# Minibinder design review: a Rhodobacterales thioesterase

The target was a thioesterase domain-containing protein from Rhodobacterales.

Target sequence: MSDPLPNIPLVTPLNAQQLKTAGVPEGWNFGQADRVRFHELDALNHVNNIVYLRWFEDIRIPYFHAHAITSYDSENDPQVVLATNFARYFKPMFLSETYVIAARAASFRNSSFVLEYGIFVDGELRCGGETVVVTLEHDGKTKRPLSAQVIAALTADGASKAE

Starting binder: SALDDLLERAIEHTEFTEDEKEEFRDFARRYFAAFVNGDFLSASLSLFIDGYEIWLFFYPGLIQLLLIDPEGEEYRDKAYYPQ

Backbone model:
């Protein structure tokens, strides 16, 4: 089969220009390409719905690093937890399809922000989602305000303050 | 409503404060409304409240619930609703 994304590296963070080249709609600035693997299928030969949530997690790690939210390894970094994880399933995905997962900041509050996700095959949205991410102090309970640096990064990625 | 009755049954299996109960209701109602007003085949929602992990699976005419308490004990339920 021909390579559906010949100039796009797999499993490597992509910028807005690379996403555009991969056929992803306007408005996404961060993403990653990969292929559906055999182990990701359920008994019906579709990608198991829980796998999409794992892909959301996979893109969050490099997203947090690239936007200075956390590296998970500094005593000065916040603890990051999810309040919600929401996925919308538009069309099934199948073995060996090449997809692009993209993530962007949608909004923020004092101690939380919303990431939005899109999973595209040939520019067609197959799954969309969002997570509410909460920043905490190291006690795992006390909400920690977003830093000015984080707010600037989320804003540059398109987020606005929620009421 | 079918959703509200389902949520109240799930709440009986928790030690949620009144604020946590309202947080759970608000998230579930918001995302269920997004599903019924949207153009999706199905949706899933997970919520993490006070060490509880709650899953809602939204299908045309059916809501499935899984609640996992902080000790790992599971409660499962469902509700049917008219499309």
């Amino acid at each position: 089969m021909s390579d559906p994304l010949p100039n796009i590296p797999l499993v490597t963070p992509l910028n807005a220009q690379q996403l555009k080249t991969a056929g992803v709609p306007e408005g996404w600035n961060f993403g990653q390409a990969d292929r559906v693997r055999f182990h990701e299928l359920d008994a019906l030969n579709h990608v198991n719905n829980i796998v999409y949530l794992r892909w959301f997690e996979d893109i969050r790690i490099p997203y947090f690093h690239a936007h200075a939210i956390t590296s998970y390894d500094s005593e000065n970094d916040p603890q990051v937890v999810l309040a919600t994880n929401f996925a919308r399933y538009f069309k099934p995905m199948f073995l060996s399809e090449t997809y692009v997962i993209a993530a962007r900041a949608a909004s923020f509050r004092n101690s939380s922000f919303v990431l939005e996700y899109g999973i595209f095959v040939d520019g067609e949205l197959r799954c969309g989602g969002e997570t509410v991410v909460v920043t905490l102090e190291h006690d795992g309970k006390t909400k920690r305000p977003l830093s000015a640096q984080v707010i600037a990064a989320l804003t540059a990625d398109g987020a606005s303050k929620a009421e | 409503s079918a959703l509200d009755d389902l949520l109240e049954r799930a709440i009986e299996h928790t030690e949620f404060t009144e604020d946590e109960k309202e947080e759970f209701r608000d998230f579930a109602r918001r995302y269920f409304a997004a599903f019924v007003n949207g153009d999706f085949l199905s949706a899933s929602l997970s919520l993490f409240i006070d060490g509880y992990e709650i899953w809602l699976f939204f299908y045309p005419g059916l809501i499935q619930l899984l609640l996992i308490d902080p000790e790992g004990e599971e409660y499962r339920d469902k509700a049917y609703y008219p499309q």

All structures and outcomes described here were predicted by computation, and none was measured in an experiment.

## The first strand and the loop before it

Round 1 combined L41V, S42V and L47Y in the binder's first strand. L41 and S42 had paired with the backbone of target Y89, while L41 lay against target F90 and L47 against target T84. Edited this way, the binder was predicted to bind far less strongly, so the start remained the baseline. The pairing held and V42 touched Y89, but V41 lost F90, Y47 only grazed the target, and binder S44 no longer rested against Y89. Poorer side-chain fit was a plausible cause, though no single replacement could be blamed.

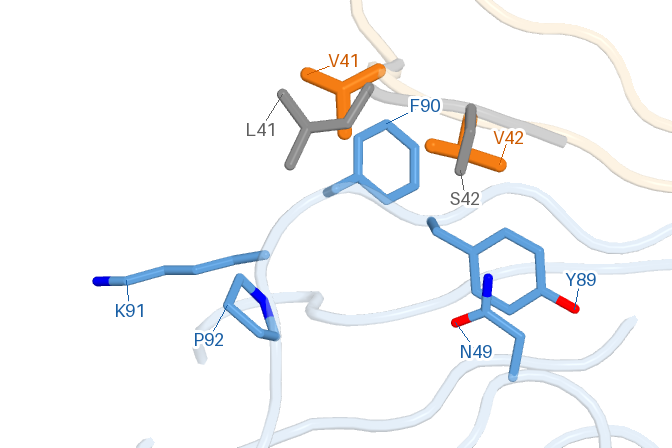
S42V and L41V near target Y89, F90 and P92, with old side chains in gray, new ones in orange and target residues in blue. Each close-up shows one of several predicted models, with close polar atoms joined by dashes; some don't hold up in repeat predictions, and the text doesn't count them.

Round 2 made the replacement F40P in the binder's loop, where phenylalanine had touched target R88 and F90. With it in place, predicted binding was far stronger, and this became the baseline. Proline kept both partners. Binder A34 and A43 gained contact with target F86 and R88 respectively, although binder F48 lost target L82. The compact, rigid proline may have let its neighbours settle closer to the target.

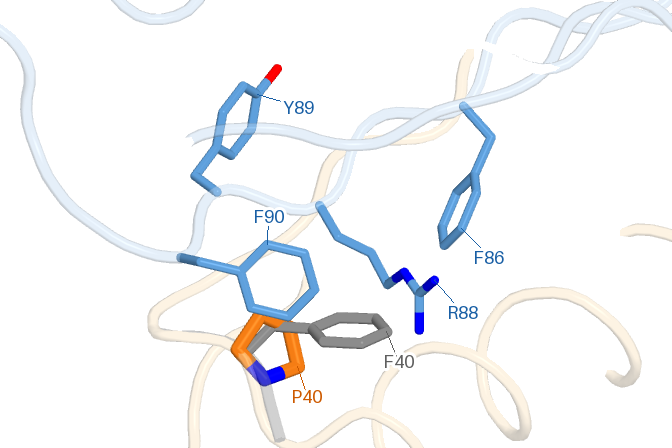
F40P beside target F86, R88, Y89 and F90.

Round 3 tried S46Q, at a serine that had paired with target N85 through the backbone alone. The prediction was for stronger binding, and Q46 was carried forward. Glutamine added a further hydrogen bond to N85, so its longer reach probably helped. Elsewhere, binder Y31 and A34 gained hydrogen bonds to target T84 and R88 respectively, and binder F48 regained target L82.

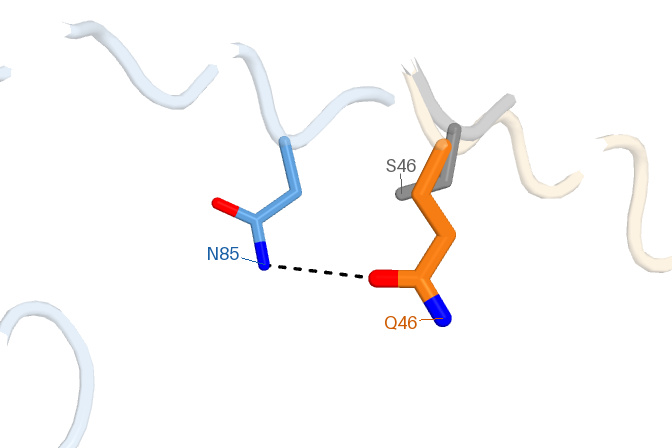
S46Q beside target N85.

## Around target Y89 and T84

Round 4 combined F27H, L41I and S44T. F27, in the binder's second helix, had touched target A83 and T84, and L41 had touched target F90. S44 had paired with target A87 and hydrogen-bonded to target Y89. This binder roughly matched the baseline in computed binding and was set aside. I41 and T44 preserved the old contacts, H27 only brushed T84, and the hydrogen bonds newly gained by binder Y31 and A34 disappeared. Those losses were either cheap or offset within the combination.

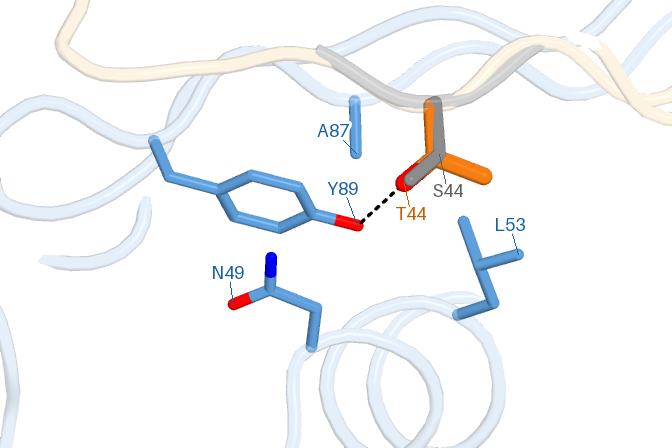
S44T among target N49, L53, A87 and Y89.

Round 5 combined S44T with L47I and W55V. S44 had engaged target A87 and Y89, L47 had touched target T84, and W55, in the binder's second strand, had leaned on target I50 and L53. So edited, the binder was expected to bind more strongly, and all three replacements entered the baseline. T44 kept the serine's contacts, I47 made only glancing contact, and V55 had no steady partner, while binder Q46 now rested against target N85. These contacts did not readily explain the gain. All three new residues were beta-branched, a shape that suits strands, so a steadier binder sheet was one possibility.

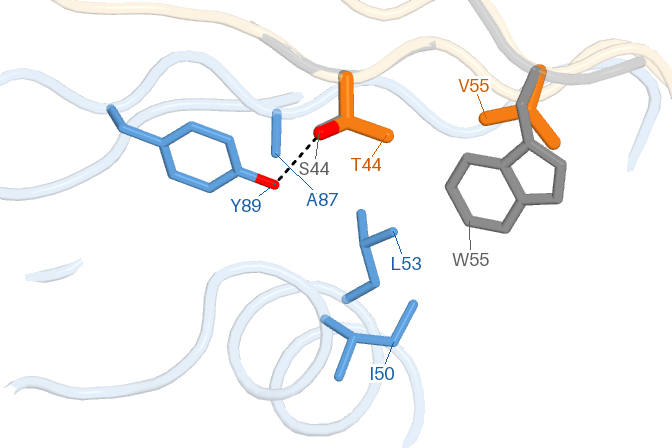
S44T and W55V with target I50, L53, A87 and Y89.

Round 6 tried P40E, where proline had touched target R88 and F90. With glutamate there, modelled binding was about the same as for the baseline, and proline stayed. E40 kept both partners and formed a salt bridge with R88, but the contacts that binder A34 and A43 had gained in round 2 were lost. The charge pair may have made up for a looser fit.

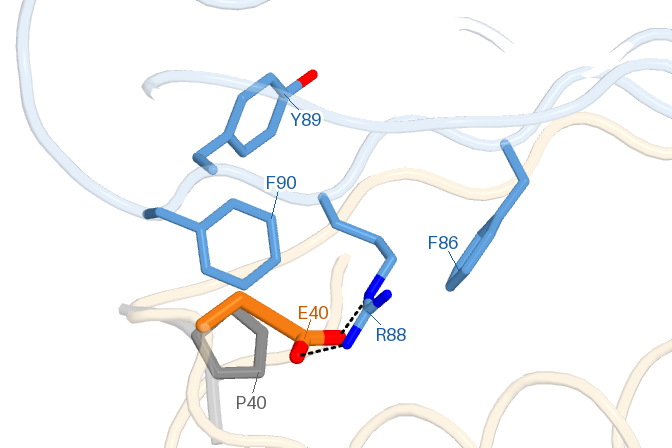
P40E beside target F86, R88, Y89 and F90.

## The binder's second helix

Round 7 introduced F27Y, at a ring that had lain against target A83 and T84. On this prediction, the replacement made little difference to binding, and it was not kept. Tyrosine held the same contacts, suggesting that its hydroxyl was accommodated without being useful. Binder Y31 lost its hydrogen bond to T84.

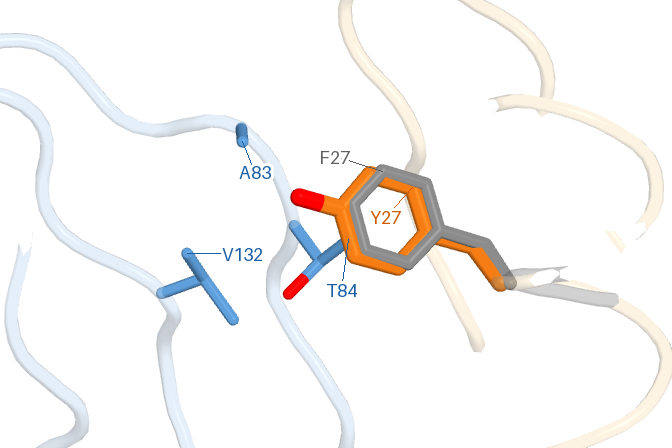
F27Y near target A83, T84 and V132.

Round 8 tested Y31R. The tyrosine had touched target T84, F86 and E130, hydrogen-bonding to T84 and E130. The arginine variant was predicted to bind about as well as the baseline, which stayed unchanged. R31 kept F86 and formed a salt bridge with E130 but lost T84, and binder A43 lost F86. Pairing with the acidic E130 plausibly compensated for the missing ring.

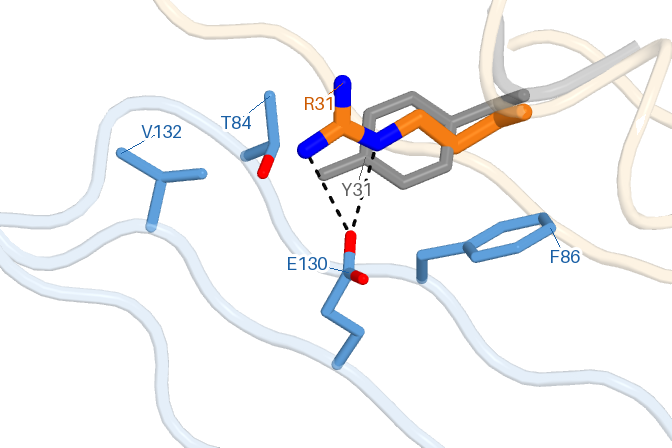
Y31R with target T84, F86, E130 and V132.

## Along the paired strands

Round 9 tried L41M, where leucine had paired with target Y89 and touched target F90. With methionine in place, computed binding was essentially unchanged, and leucine was retained. M41 kept these contacts and also reached target P92, which apparently added little.

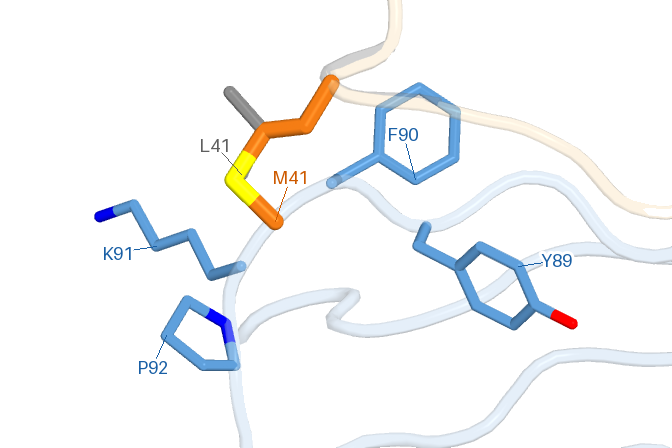
L41M beside target Y89, F90, K91 and P92.

Round 10 made the replacement F48L at the other end of the binder's strand. F48 had covered target L82 and A83 while pairing with the A83 backbone. Binding was predicted to weaken, so F48 stayed. Leucine kept the pairing and the L82 contact but no longer lay against A83, suggesting that the broader aromatic ring covered this hydrophobic patch better.

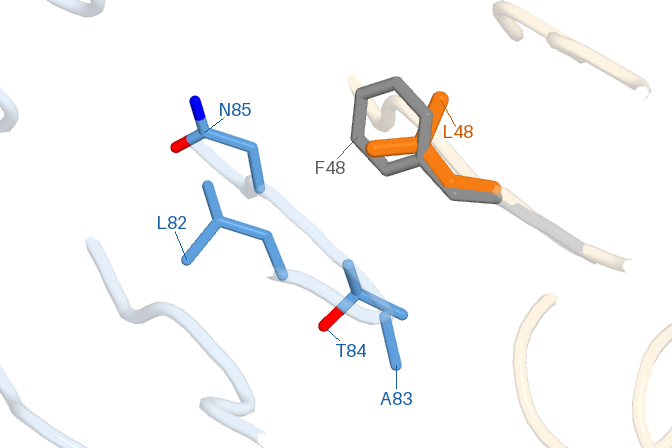
F48L beside target L82, A83, T84 and N85.

Round 11 combined F27S, L41R and A43M. F27 had touched target A83 and T84, L41 target F90, and A43 target F86 and R88. This binder fell far short of the baseline in predicted binding and was dropped. S27 scarcely reached T84, whereas R41 and M43 kept the old partners and R41 added target P92. Binder Y31 lost its close fit against target T84 and E130, and binder A34 lost F86. Removing the ring at 27 or adding bulk at 43 may have displaced the helix, but the effects were not separated.

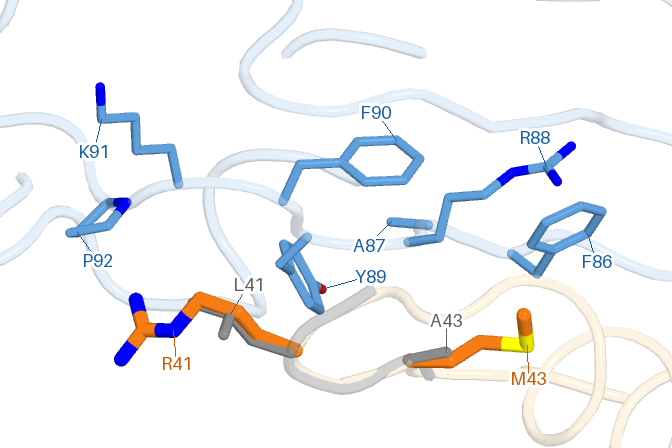
L41R and A43M along target F86 through P92.

Round 12 tested L45V, at a leucine that had rested on target F86. With this replacement, the binder was expected to bind about as strongly, and the baseline stood. Valine still reached F86, although binder F58 no longer did. A smaller hydrophobic side chain seemed sufficient.

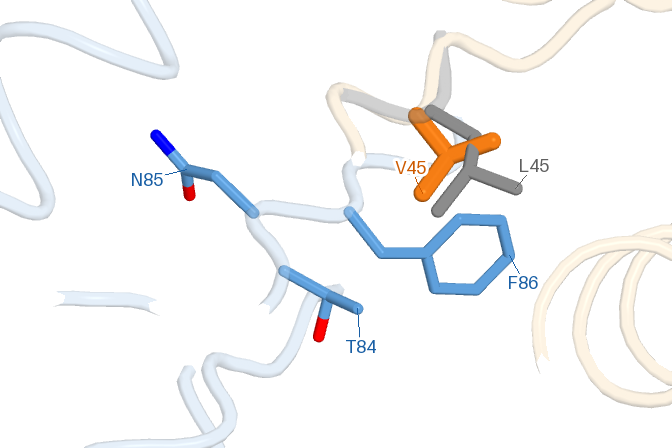
L45V beside target T84, N85 and F86.

## Polar contacts at target N85, E130 and Y89

Round 13 tried Q46E. Glutamine had touched target L53 and N85, with both backbone pairing and a further hydrogen bond to N85. With glutamate in place, predicted binding stayed level with the baseline, and Q46 remained. E46 reproduced every contact, suggesting that length and hydrogen bonding mattered more here than charge.

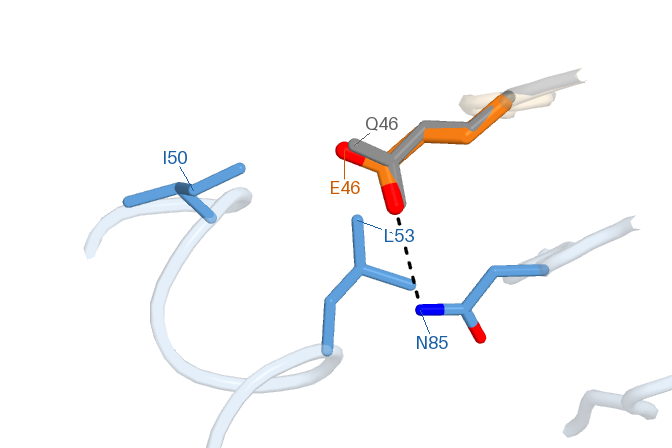
Q46E with target I50, L53 and N85.

Round 14 introduced R30K in the binder's second helix, where arginine had only skimmed target E130 and V132. On this prediction, binding was little different, and R30 was kept. Lysine formed a salt bridge with E130, while binder Y31 lost its hydrogen bond to target T84. Salt bridges often yield little net gain because both charges must shed water, which may have applied here.

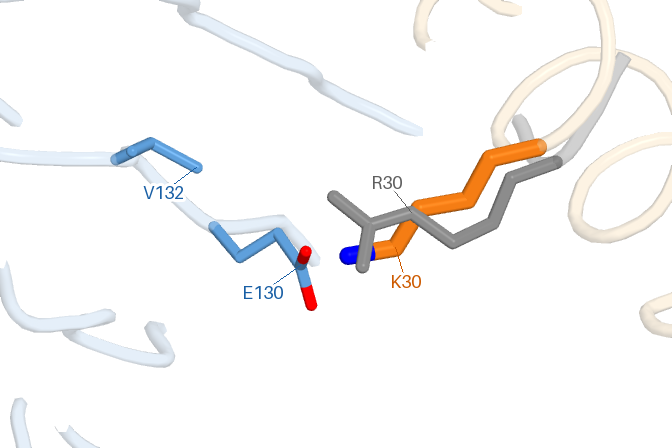
R30K near target E130 and V132.

Round 15 combined T44K, L45V and I47T. T44 had paired with target A87 and both touched and hydrogen-bonded to target Y89. L45 had touched target F86, and I47 had grazed target A83 and T84. The resulting binder was computed to bind far more weakly than the baseline and was not kept. K44 retained its backbone pairing but lost Y89, and V45 kept F86. T47 hydrogen-bonded to T84 and the A83 backbone, yet binder F27 lost both those partners and binder Y31 lost its hydrogen bond to T84. Since L45V alone had been neutral, T44K, I47T or the combination was the likelier cause.

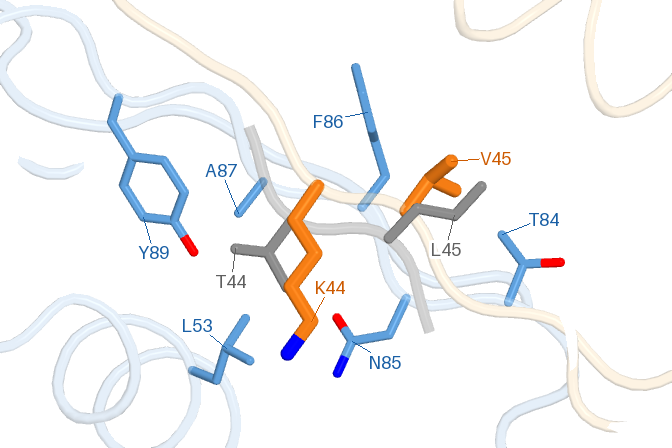
T44K and L45V with target L53, F86, A87 and Y89.

## The whole interface

The best design was the baseline set in round 5, carrying F40P, S44T, S46Q, L47I and W55V. It was predicted to bind far more strongly than the start, and its interface was modelled with confidence.

Final binder: SALDDLLERAIEHTEFTEDEKEEFRDFARRYFAAFVNGDPLSATLQIFIDGYEIVLFFYPGLIQLLLIDPEGEEYRDKAYYPQ

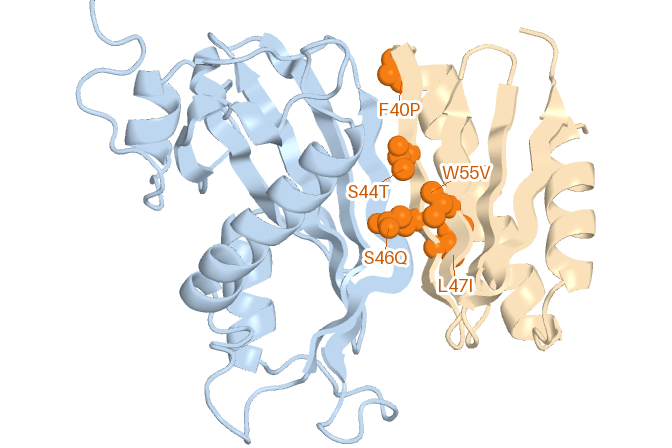
The final complex, with the target in pale blue, the binder in pale orange and side chains that differ from the start as orange spheres.

The predictions favored a binder strand, residues 41 to 48, paired with the target backbone at A83, N85, A87 and Y89. They preferred proline or glutamate to phenylalanine at binder position 40, beside target R88 and F90. Position 46 did best with glutamine or glutamate reaching target N85, and position 48 with an aromatic ring over target L82 and A83. The favored designs also held a small hydroxyl side chain at 44 against target Y89, leucine or a similar hydrophobic residue at 41 against target F90, and alanine at 43 with leucine or valine at 45 around target F86. On the binder's helix, a ring at 27 and tyrosine or arginine at 31 suited the surface around target T84 and E130.

The predictions disfavored leucine at binder position 48 and, much more strongly, combinations that loosened the fit against target Y89 and F90 or cost the helix its contacts around target T84. Those sets included tyrosine or threonine at binder position 47, lysine at 44, and serine at 27 with methionine at 43, none of them tested alone. Extra salt bridges and a longer reach to target P92 brought no predicted gain over the best design.